A leucine on the face of a helix, lying against the antibody's CDR-H3, marks this site on a TetR family transcriptional regulator C-terminal domain-containing protein from Streptosporangiales. The binder is an antibody Fv. Nothing here is measured: every structure and every change in binding is a model's prediction.

Target sequence: MPVAEVAELAARLVHAELREDRRRTLARYELALEATRRPELRALYDARGRHFRRTAVALLAAAGSNDPERHGDRLVAFAEGLMFYALAGAGAEPGLDDLRTAVRDFLNGVLR

Starting Fv: VH: EVKLDETGGGLVQPGRPMKLSCVASGFLFQVFTHNWVRQSPEKGLEWVAQIRLKAYNYETYYSDSVKGRFTISRDDSKSSVYLQMNNLRAEDMGIYYCTSTLSEFDYWGQGTLVTVSA VL: DVVMTQTPLSLPVSLGDQASISCRSSQSLLDLFFDERLHWYLQKPGQSPKLLIYKASNRASGVPDRFSGSGSGTDFTLKISRVEAEDLGVYFCSQDLQLPITFGGGTKLEIK

Predicted complex (target, then binder):
């Protein structure tokens, strides 16, 4: 099933990002904040966002989305929110099963 | 189970063509970038060619040593990647691996041997 | 092109020893996402290379915790805390920061 395969792959990609060195991930968030204040850094940060967006768009297209561009954009926002809440915010770090559920809930919400 | 199966290798005379095929299963082939990587005793592991996914307009890239002679292609409906090799030279000899990558996912086939001999 | 230099070329060990393999790149492997685009592979006799460590320090699925990777910028190390018979083979480092993708020359881990 394309939807189930997409959910699994997206969940595993997010989970792998959460397992990375926390200090390096927190440094990436510090760059994001600095980029809001320093235009010379903005282009570097936006390039990262475009890369993740292209992957998300491809995943939503494979899942059968009727608007992969918009739904992919929302998937990136959703995944970034989960990661930031777990790593810098007040949330507990989700396990892989939690991420599978979260991504499936997201896909059910955006697919008809 | 993830699987990449290369076929099409064998003995070929210098200057002649050969086409390699790689059939994939067990993963979402269409969202991966695919490569050919070859291995020889003289040069070790050497990247040969890459083809990007549909969202990147299936862009292709080649090492300088094969540019103009080799063509990588993919058919997402068949979960297959191909390497058309023209004007083969002795230095093209080696084991050719099909690889598929997306972030930390990195799959390699078993390889197919290309022997270039008069 | 990014040149990858591995040392040593051959590493004779006794089972149970610690092993350490070095990889040096001709330029920094840090990408726009603050990931070190350095990966380690093991090629056992008669097999294709198999990913061990991705992004310098992350173990691939199924890789025992006796394998660890470290380093940043241009200098990277793979360590095996207690060498087992199944660990014998040729180890390669690789960079995929930019095309062409390049590999180190390999380090053969073998019994004394």
């Amino acid at each position: 099933m394309p939807v189930a395969e997409v959910a699994e792959l997206a969940a595993r990609l997010v989970h792998a990002e959460l397992r990375e060195d926390r200090r390096r991930t927190l440094a990436r968030y510090e760059l994001a904040l600095e980029a809001t204040r320093r235009p010379e850094l903005r282009a570097l940060y936006d390039a990262r966002g475009r890369h993740f967006r292209r992957t998300a768009v491809a995943l939503l297209a494979a899942a059968g989305s009727n608007d992969p561009e918009r739904h992919g954009d929302r998937l990136v926002a959703f995944a970034e929110g989960l990661m930031f809440y777990a790593l810098a915010g007040a949330g507990a770090e989700p396990g892989l099963d939690d991420l599978r559920t979260a991504v499936r809930d997201f896909l059910n919400g955006v697919l008809r | 189970e993830v699987k990449l199966d290369e076929t099409g290798g064998g003995l070929v005379q210098p200057g002649r063509p050969m086409k390699l095929s790689c059939v994939a299963s067990g993963f979402l082939f269409q969202v991966f970038t695919h490569n050919w990587v070859r291995q020889s005793p003289e040069k070790g592991l050497e990247w040969v060619a890459q083809i990007r996914l549909k969202a990147y307009n299936y862009e292709t890239y080649y090492s300088d040593s094969v540019k103009g002679r080799f063509t990588i292609s993919r058919d997402d409906s068949k979960s297959s990647v191909y390497l058309q090799m023209n004007n083969l030279r002795a230095e093209d000899m080696g084991i050719y691996y099909c690889t598929s990558t997306l972030s930390e996912f990195d799959y390699w086939g078993q390889g197919t041997l290309v022997t270039v001999s008069a | 092109d990014v040149v990858m230099t591995q040392t040593p070329l051959s590493l004779p060990v006794s089972l149970g020893d610690q092993a350490s393999i070095s990889c040096r790149s001709s330029q920094s492997l840090l990408d726009l996402f603050f990931d070190e685009r350095l990966h380690w592979y093991l090629q056992k006799p008669g097999q294709s290379p198999k990913l061990l460590i991705y992004k310098a320090s992350n173990r691939a699925s199924g890789v025992p915790d006796r394998f660890s990777g470290s380093g940043s910028g241009t200098d990277f190390t793979l360590k095996i805390s207690r060498v087992e018979a199944e660990d014998l083979g040729v180890y390669f480092c690789s960079q995929d920061l930019q095309l062409p993708i390049t590999f180190g020359g390999g380090t053969k881990l073998e019994i004394k």

Numbering runs sequentially along each chain and follows no antibody scheme. At the start, the heavy chain lies against target residues from E5 to A16 and around R54, A58 and L59, while the light chain meets E20, R24, L44 and R48. Each mutant is compared with the working design, meaning the best design so far, and its replacements are carried forward only if it improves on that design.

The first mutant is heavy-chain F105G, in CDR-H3, where the phenylalanine rests against target L9, R12 and L13. All told, the F105G mutant is predicted to bind far more weakly. It cannot be placed on the target with confidence. Glycine has no side chain, so the likely cost is the loss of a broad nonpolar cover over the leucines.

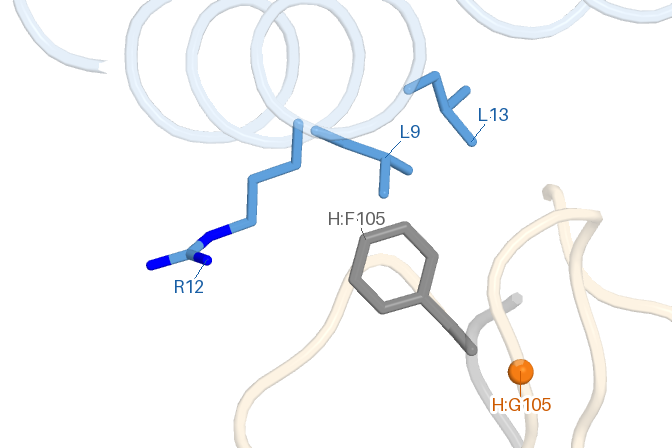
Heavy-chain F105G is shown with the old side chain in gray, the new residue in orange, and target L9, R12 and L13 in blue. Each close-up shows one of several predicted models, with close polar atoms joined by dashes; the text follows the consensus of the predictions, so the two can differ.

Light-chain D35N, in CDR-L1, neutralizes an aspartate that sits near target E20, another negative charge. Following D35N, the binder is expected to hold the target about as tightly as before. The asparagine only grazes target R24. Any repulsion relieved seems too small to matter here, and the starting design stays in place.

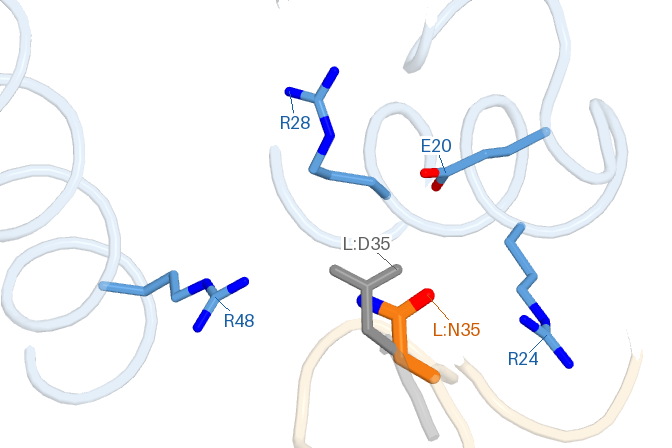
Light-chain D35N is shown with target E20, R24, R28 and R48.

Heavy-chain F32I/F105L exchanges aromatic rings for branched aliphatic groups. F32, in CDR-H1, brushes target L9, while F105 covers L9, R12 and L13. The computed verdict on F32I/F105L is greatly reduced binding. No reliable bound arrangement emerges. Taken with F105G, this suggests that position 105 needs the full ring, although F32I could be responsible too.

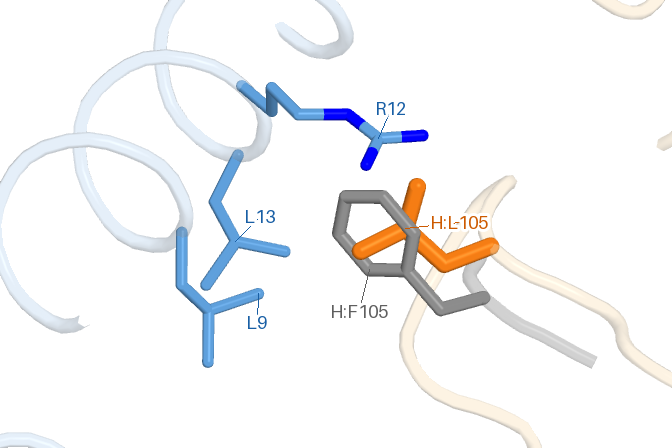
Heavy-chain F105L is shown with target L9, R12 and L13.

Heavy-chain E104I changes a CDR-H3 glutamate that leans on target A16. All told, the E104I mutant binds more strongly in the model and becomes the working design. The isoleucine meets the same alanine. A methyl group offers nothing to a carboxylate, so a hydrocarbon neighbor probably fits better and avoids the cost of stripping water from a charge.

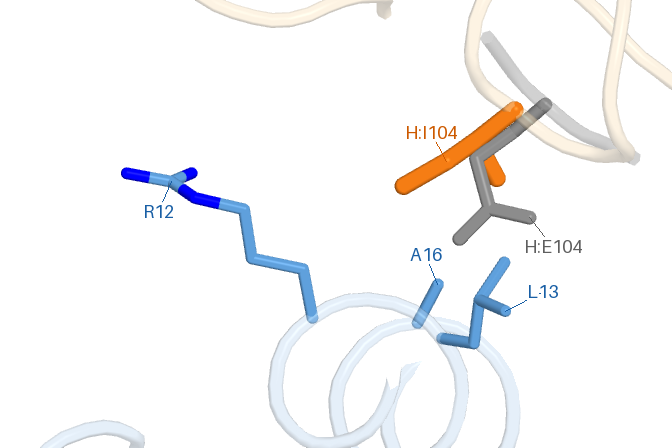
Heavy-chain E104I is shown with target R12, L13 and A16.

The next mutant is heavy-chain S103G/light-chain D35N. The CDR-H3 serine skims target L13, and the aspartate lies near target E20. Following this pair, the binder is predicted to hold more tightly, and both replacements join the working design. The glycine still skims L13, and the asparagine lightly touches target E20 and R24. Glycine may let the loop settle while asparagine eases repulsion. D35N alone made no difference earlier, but that was before E104I, so neither replacement can claim the gain.

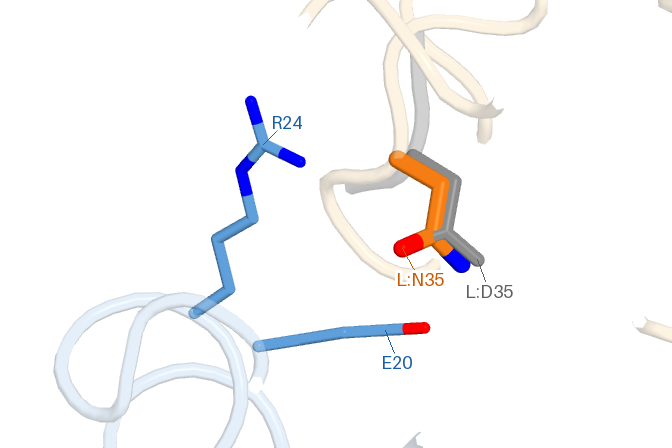
Light-chain D35N is shown with target E20 and R24.

Light-chain E36T/Y54A shortens side chains at the edge of the interface. E36, in CDR-L1, just reaches target R24, and framework Y54 just reaches target A16 and E20. The predicted verdict on E36T/Y54A is reduced binding. Neither new residue keeps a lasting contact. The pair may give up a loose attraction to the arginine, or the tyrosine's support for nearby loops.

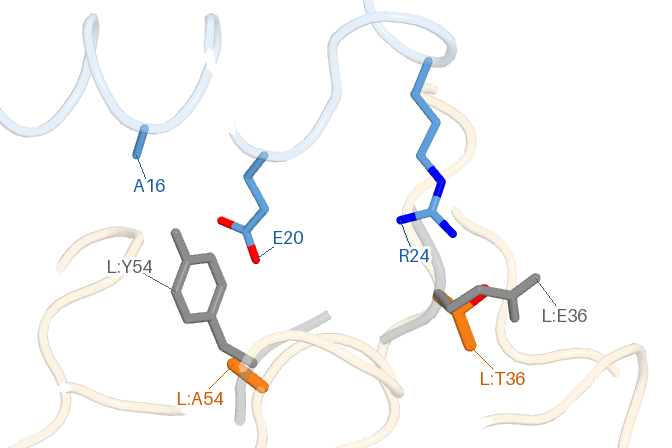
Light-chain E36T/Y54A is shown with target A16, E20 and R24.

Heavy-chain L102R puts a long, positive side chain into CDR-H3, where the leucine now rests on target L13. All told, the L102R mutant is computed to bind far more weakly. The arginine lies against target L13 and T55 and hydrogen bonds to T55, while heavy-chain A55 gains contact with target R54. These additions probably cannot repay the cost of confining a charge beside a leucine.

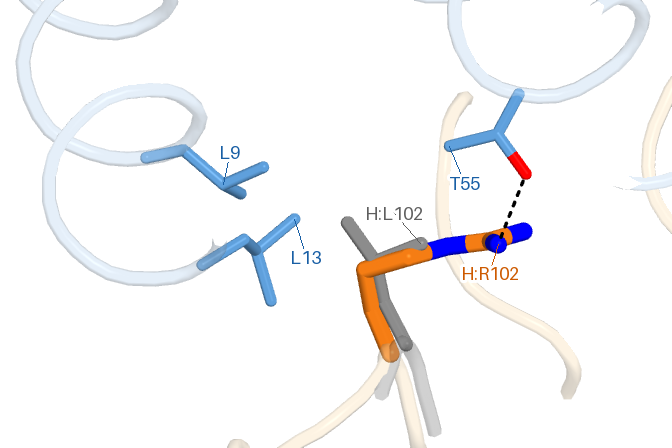
Heavy-chain L102R is shown with target L9, L13 and T55.

Heavy-chain Y56R/G103V alters CDR-H2 and CDR-H3. The tyrosine hydrogen bonds to target H51 and lies along R54, and the glycine grazes target L13. Following Y56R/G103V, the binder is expected to hold far less tightly. The new arginine still touches R54, putting like charges together. The valine presses on L13, which heavy-chain L102 loses, while light-chain Y54 and N58 gain contact with target E20. Repulsion, crowding in CDR-H3, or both could explain the drop.

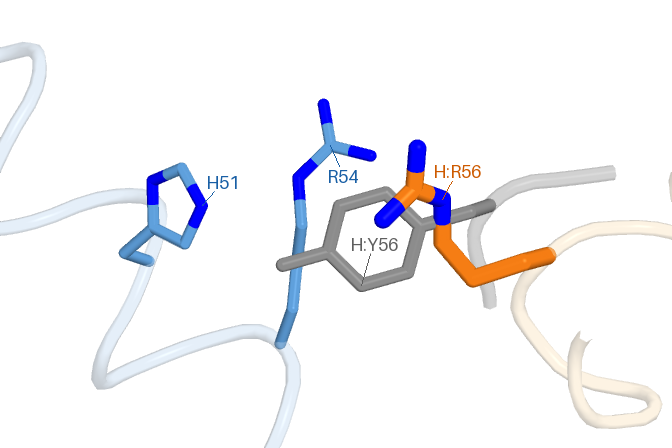
Heavy-chain Y56R is shown with target H51 and R54.

Heavy-chain L102D substitutes a short, negative side chain for the leucine on target L13. The modelled verdict on L102D is sharply reduced binding. The complex is too uncertain for its contacts to be read. Since either sign of charge fares badly here, the simplest inference is that this position needs a nonpolar side chain.

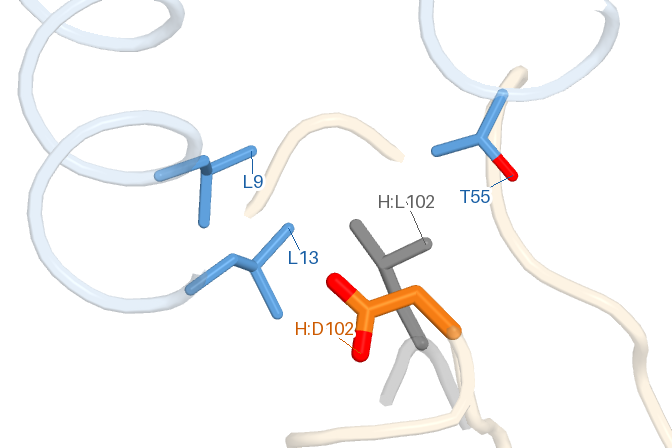
Heavy-chain L102D is laid onto the earlier design's pose, with target L9, L13 and T55.

Light-chain E36H/N58F introduces rings into CDR-L1 and CDR-L2. E36 has only a glancing contact with target R24, as N58 does with target E20. All told, the E36H/N58F mutant is predicted to bind more weakly. The histidine remains at the fringe of R24, and the phenylalanine settles against E20. Covering a carboxylate with a nonpolar ring may be costly, as may removing a negative charge near the arginine.

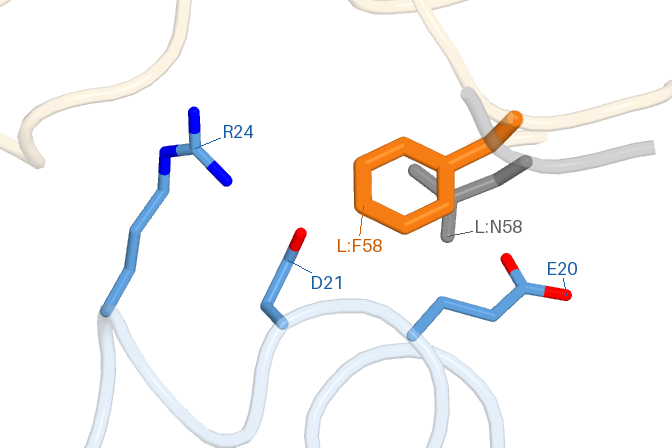
Light-chain N58F is shown with target E20, D21 and R24.

Heavy-chain I104V/light-chain L32S trims the isoleucine on target A16 and the CDR-L1 leucine on target L44. Following these replacements, the binder holds less tightly in the model. Both smaller residues keep their partners, but heavy-chain Q30 leaves target A62, and heavy-chain Y56 loses its hydrogen bond to target H51. Thinner nonpolar packing may let the Fv shift, though the effects of the replacements cannot be separated.

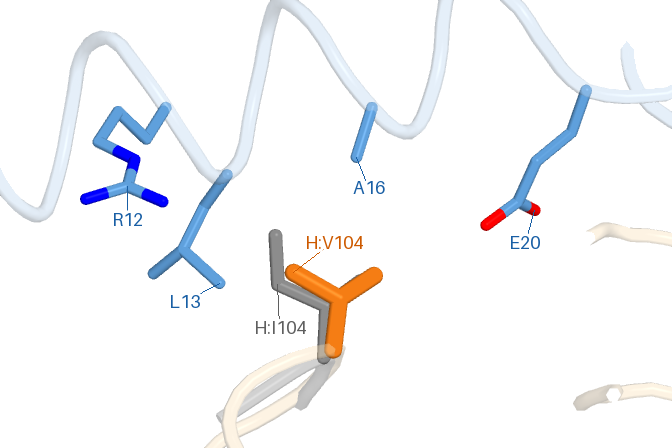
Heavy-chain I104V is shown with target R12, L13, A16 and E20.

Light-chain F34Q changes a CDR-L1 phenylalanine that, in the working design, spreads across target R24, A27 and R28 and makes a backbone hydrogen bond to R24. The computed verdict on F34Q is reduced binding. Glutamine keeps the hydrogen bond but loses the packing. The ring probably suits the nonpolar surface formed by the alanine and the hydrocarbon stems of the arginines.

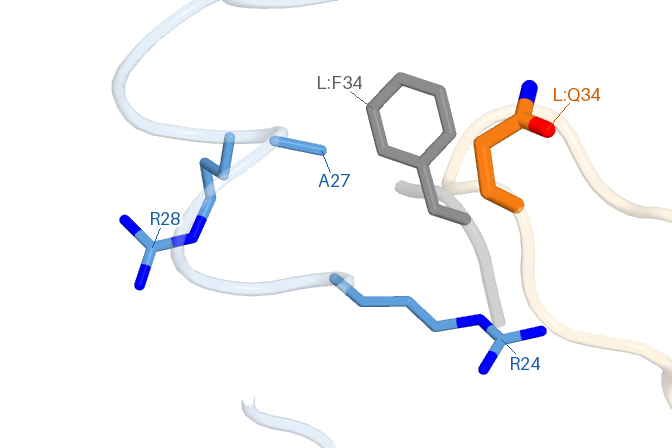
Light-chain F34Q is shown with target R24, A27 and R28.

Light-chain F34D puts a negative charge in place of that same ring on target R24, A27 and R28. All told, the F34D mutant is expected to bind far more weakly. Aspartate touches only R24, and the backbone hydrogen bond disappears as well. No salt bridge forms, so the carboxylate probably sheds water with little in return. Nearby arginines do not guarantee a good site for an acid.

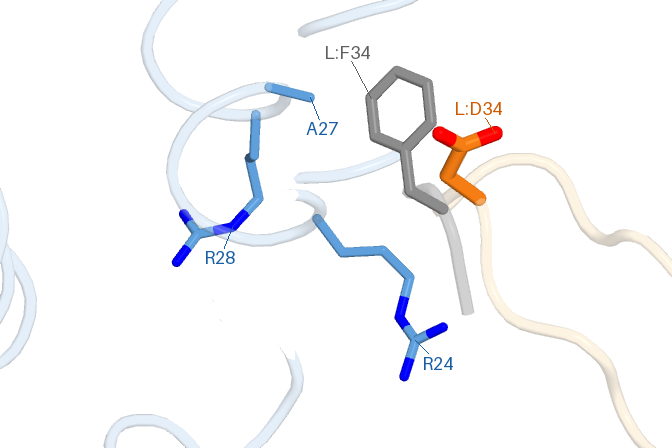
Light-chain F34D is shown with target R24, A27 and R28.

Heavy-chain L28P changes a CDR-H1 leucine nestled among target E5, V6 and L9. Following L28P, the binder is predicted to hold far less tightly. Proline keeps L9 and reaches target M1 but gives up E5 and V6, while light-chain Y54 gains a hydrogen bond to target E20. The compact ring likely fills the leucine's space poorly and may also bend the loop.

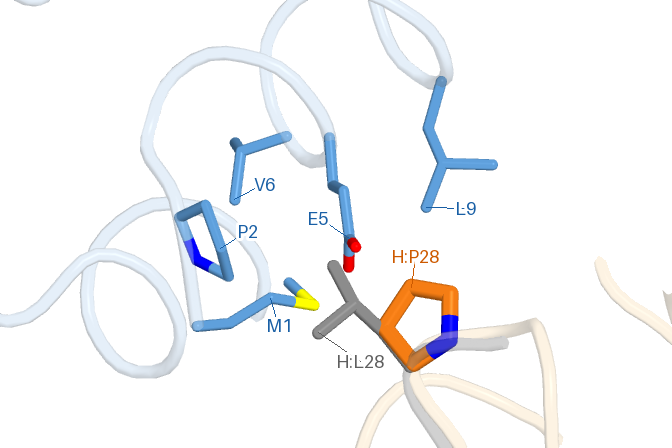
Heavy-chain L28P is shown with target M1, P2, E5, V6 and L9.

Heavy-chain V31L/Y56W enlarges the CDR-H1 valine on target A58 and L59, along with the tyrosine that hydrogen bonds to target H51 and lies along R54. The modelled verdict on V31L/Y56W is reduced binding. The leucine extends to target A62, which heavy-chain Q30 loses. The tryptophan rests on H51 and R54 without the hydrogen bond, and light-chain Y54 moves against target E20. The extra bulk may crowd a region that is already well filled.

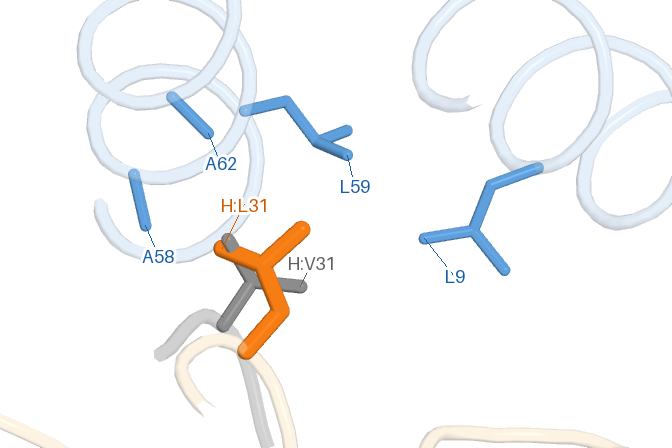
Heavy-chain V31L is shown with target L9, A58, L59 and A62.

Heavy-chain D106N neutralizes a CDR-H3 aspartate with no persistent target contact. All told, the D106N mutant is computed to bind more strongly, and it becomes the working design. The asparagine also stays clear of the target. Elsewhere, light-chain L32 reaches target L31, light-chain Y54 hydrogen bonds to target E20, and light-chain N58 closes on E20. The effect seems indirect, perhaps through loop shape or overall charge, as no local contact explains it.

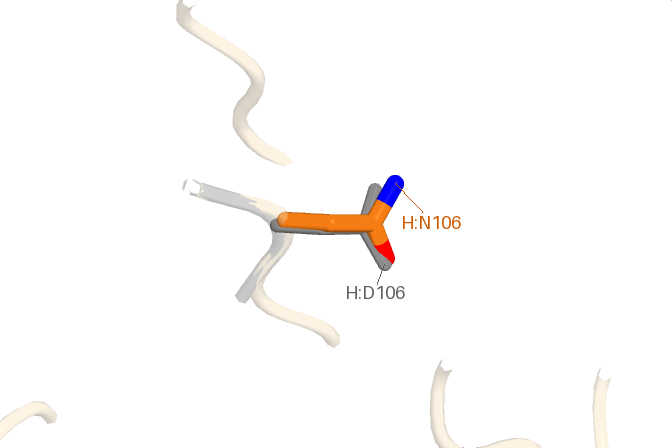
Heavy-chain D106N is shown with no target residue close enough to draw.

Heavy-chain R52K/Y56F makes conservative replacements in CDR-H2. R52 has no lasting target contact, while Y56 hydrogen bonds to target H51 and lies along R54. Following R52K/Y56F, the binder is expected to hold more tightly, and both are kept. The lysine stays off the target, the phenylalanine rests on H51 and R54, and heavy-chain A55 gains contact with target A58. The tyrosine's hydrogen bond thus appears dispensable, and either replacement may help the loop sit closer.

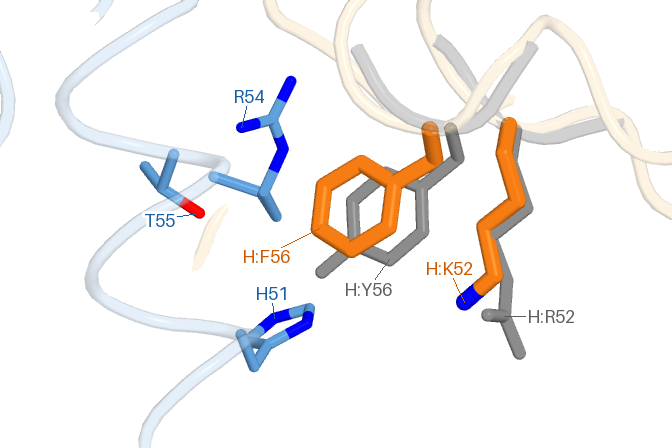
Heavy-chain R52K/Y56F is shown with target H51, R54 and T55.

This working design is the best overall. It carries heavy-chain R52K/Y56F/S103G/E104I/D106N and light-chain D35N, and it is predicted to bind far better than the starting Fv, with a confidently modelled interface.

Final Fv: VH: EVKLDETGGGLVQPGRPMKLSCVASGFLFQVFTHNWVRQSPEKGLEWVAQIKLKAFNYETYYSDSVKGRFTISRDDSKSSVYLQMNNLRAEDMGIYYCTSTLGIFNYWGQGTLVTVSA VL: DVVMTQTPLSLPVSLGDQASISCRSSQSLLDLFFNERLHWYLQKPGQSPKLLIYKASNRASGVPDRFSGSGSGTDFTLKISRVEAEDLGVYFCSQDLQLPITFGGGTKLEIK

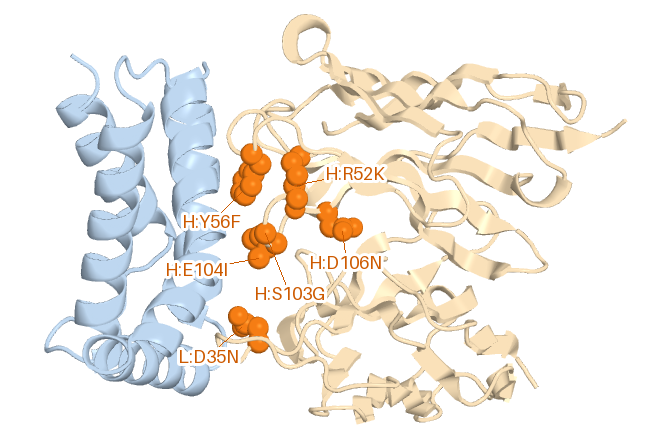
The whole final complex is shown with the target in pale blue, the binder in pale orange, and side chains that differ from the start as orange spheres.

The predictions favor a nonpolar cover over the target helix bearing V6, L9, L13 and A16. Heavy-chain L28, L102, I104 and F105 provide it, with leucines at the first two positions, a branched hydrocarbon at 104 and an aromatic ring at 105. Against the target helix running from H51 to A62, the favored heavy-chain combination is moderate in size: Q30, V31, A55 and F56. Heavy-chain N106 appears to help from outside the interface, whereas heavy-chain G103 and K52 and light-chain N35 are, like F56, supported only as members of pairs.

On the light chain, the predictions favor a ring at position 34, lying across target R24, A27, R28 and L31. In the final model, light-chain L32 covers target L31 and L44, and light-chain F33 sits among target R28, Y45, R48, G49 and F52. Salt bridges join light-chain D31 to target R48 and light-chain K55 to target E20, although no mutant tests these bridges or F33.

The predictions argue most clearly against a charge at heavy-chain 102, glycine at heavy-chain 105, proline at heavy-chain 28, and a polar or acidic residue at light-chain 34. With less certainty, they discourage a positive charge beside target R54, a nonpolar ring against target E20, and added bulk at heavy-chain 31, 56 or 103. Across this site, they reward side chains that match the local surface more than side chains that simply touch more of it.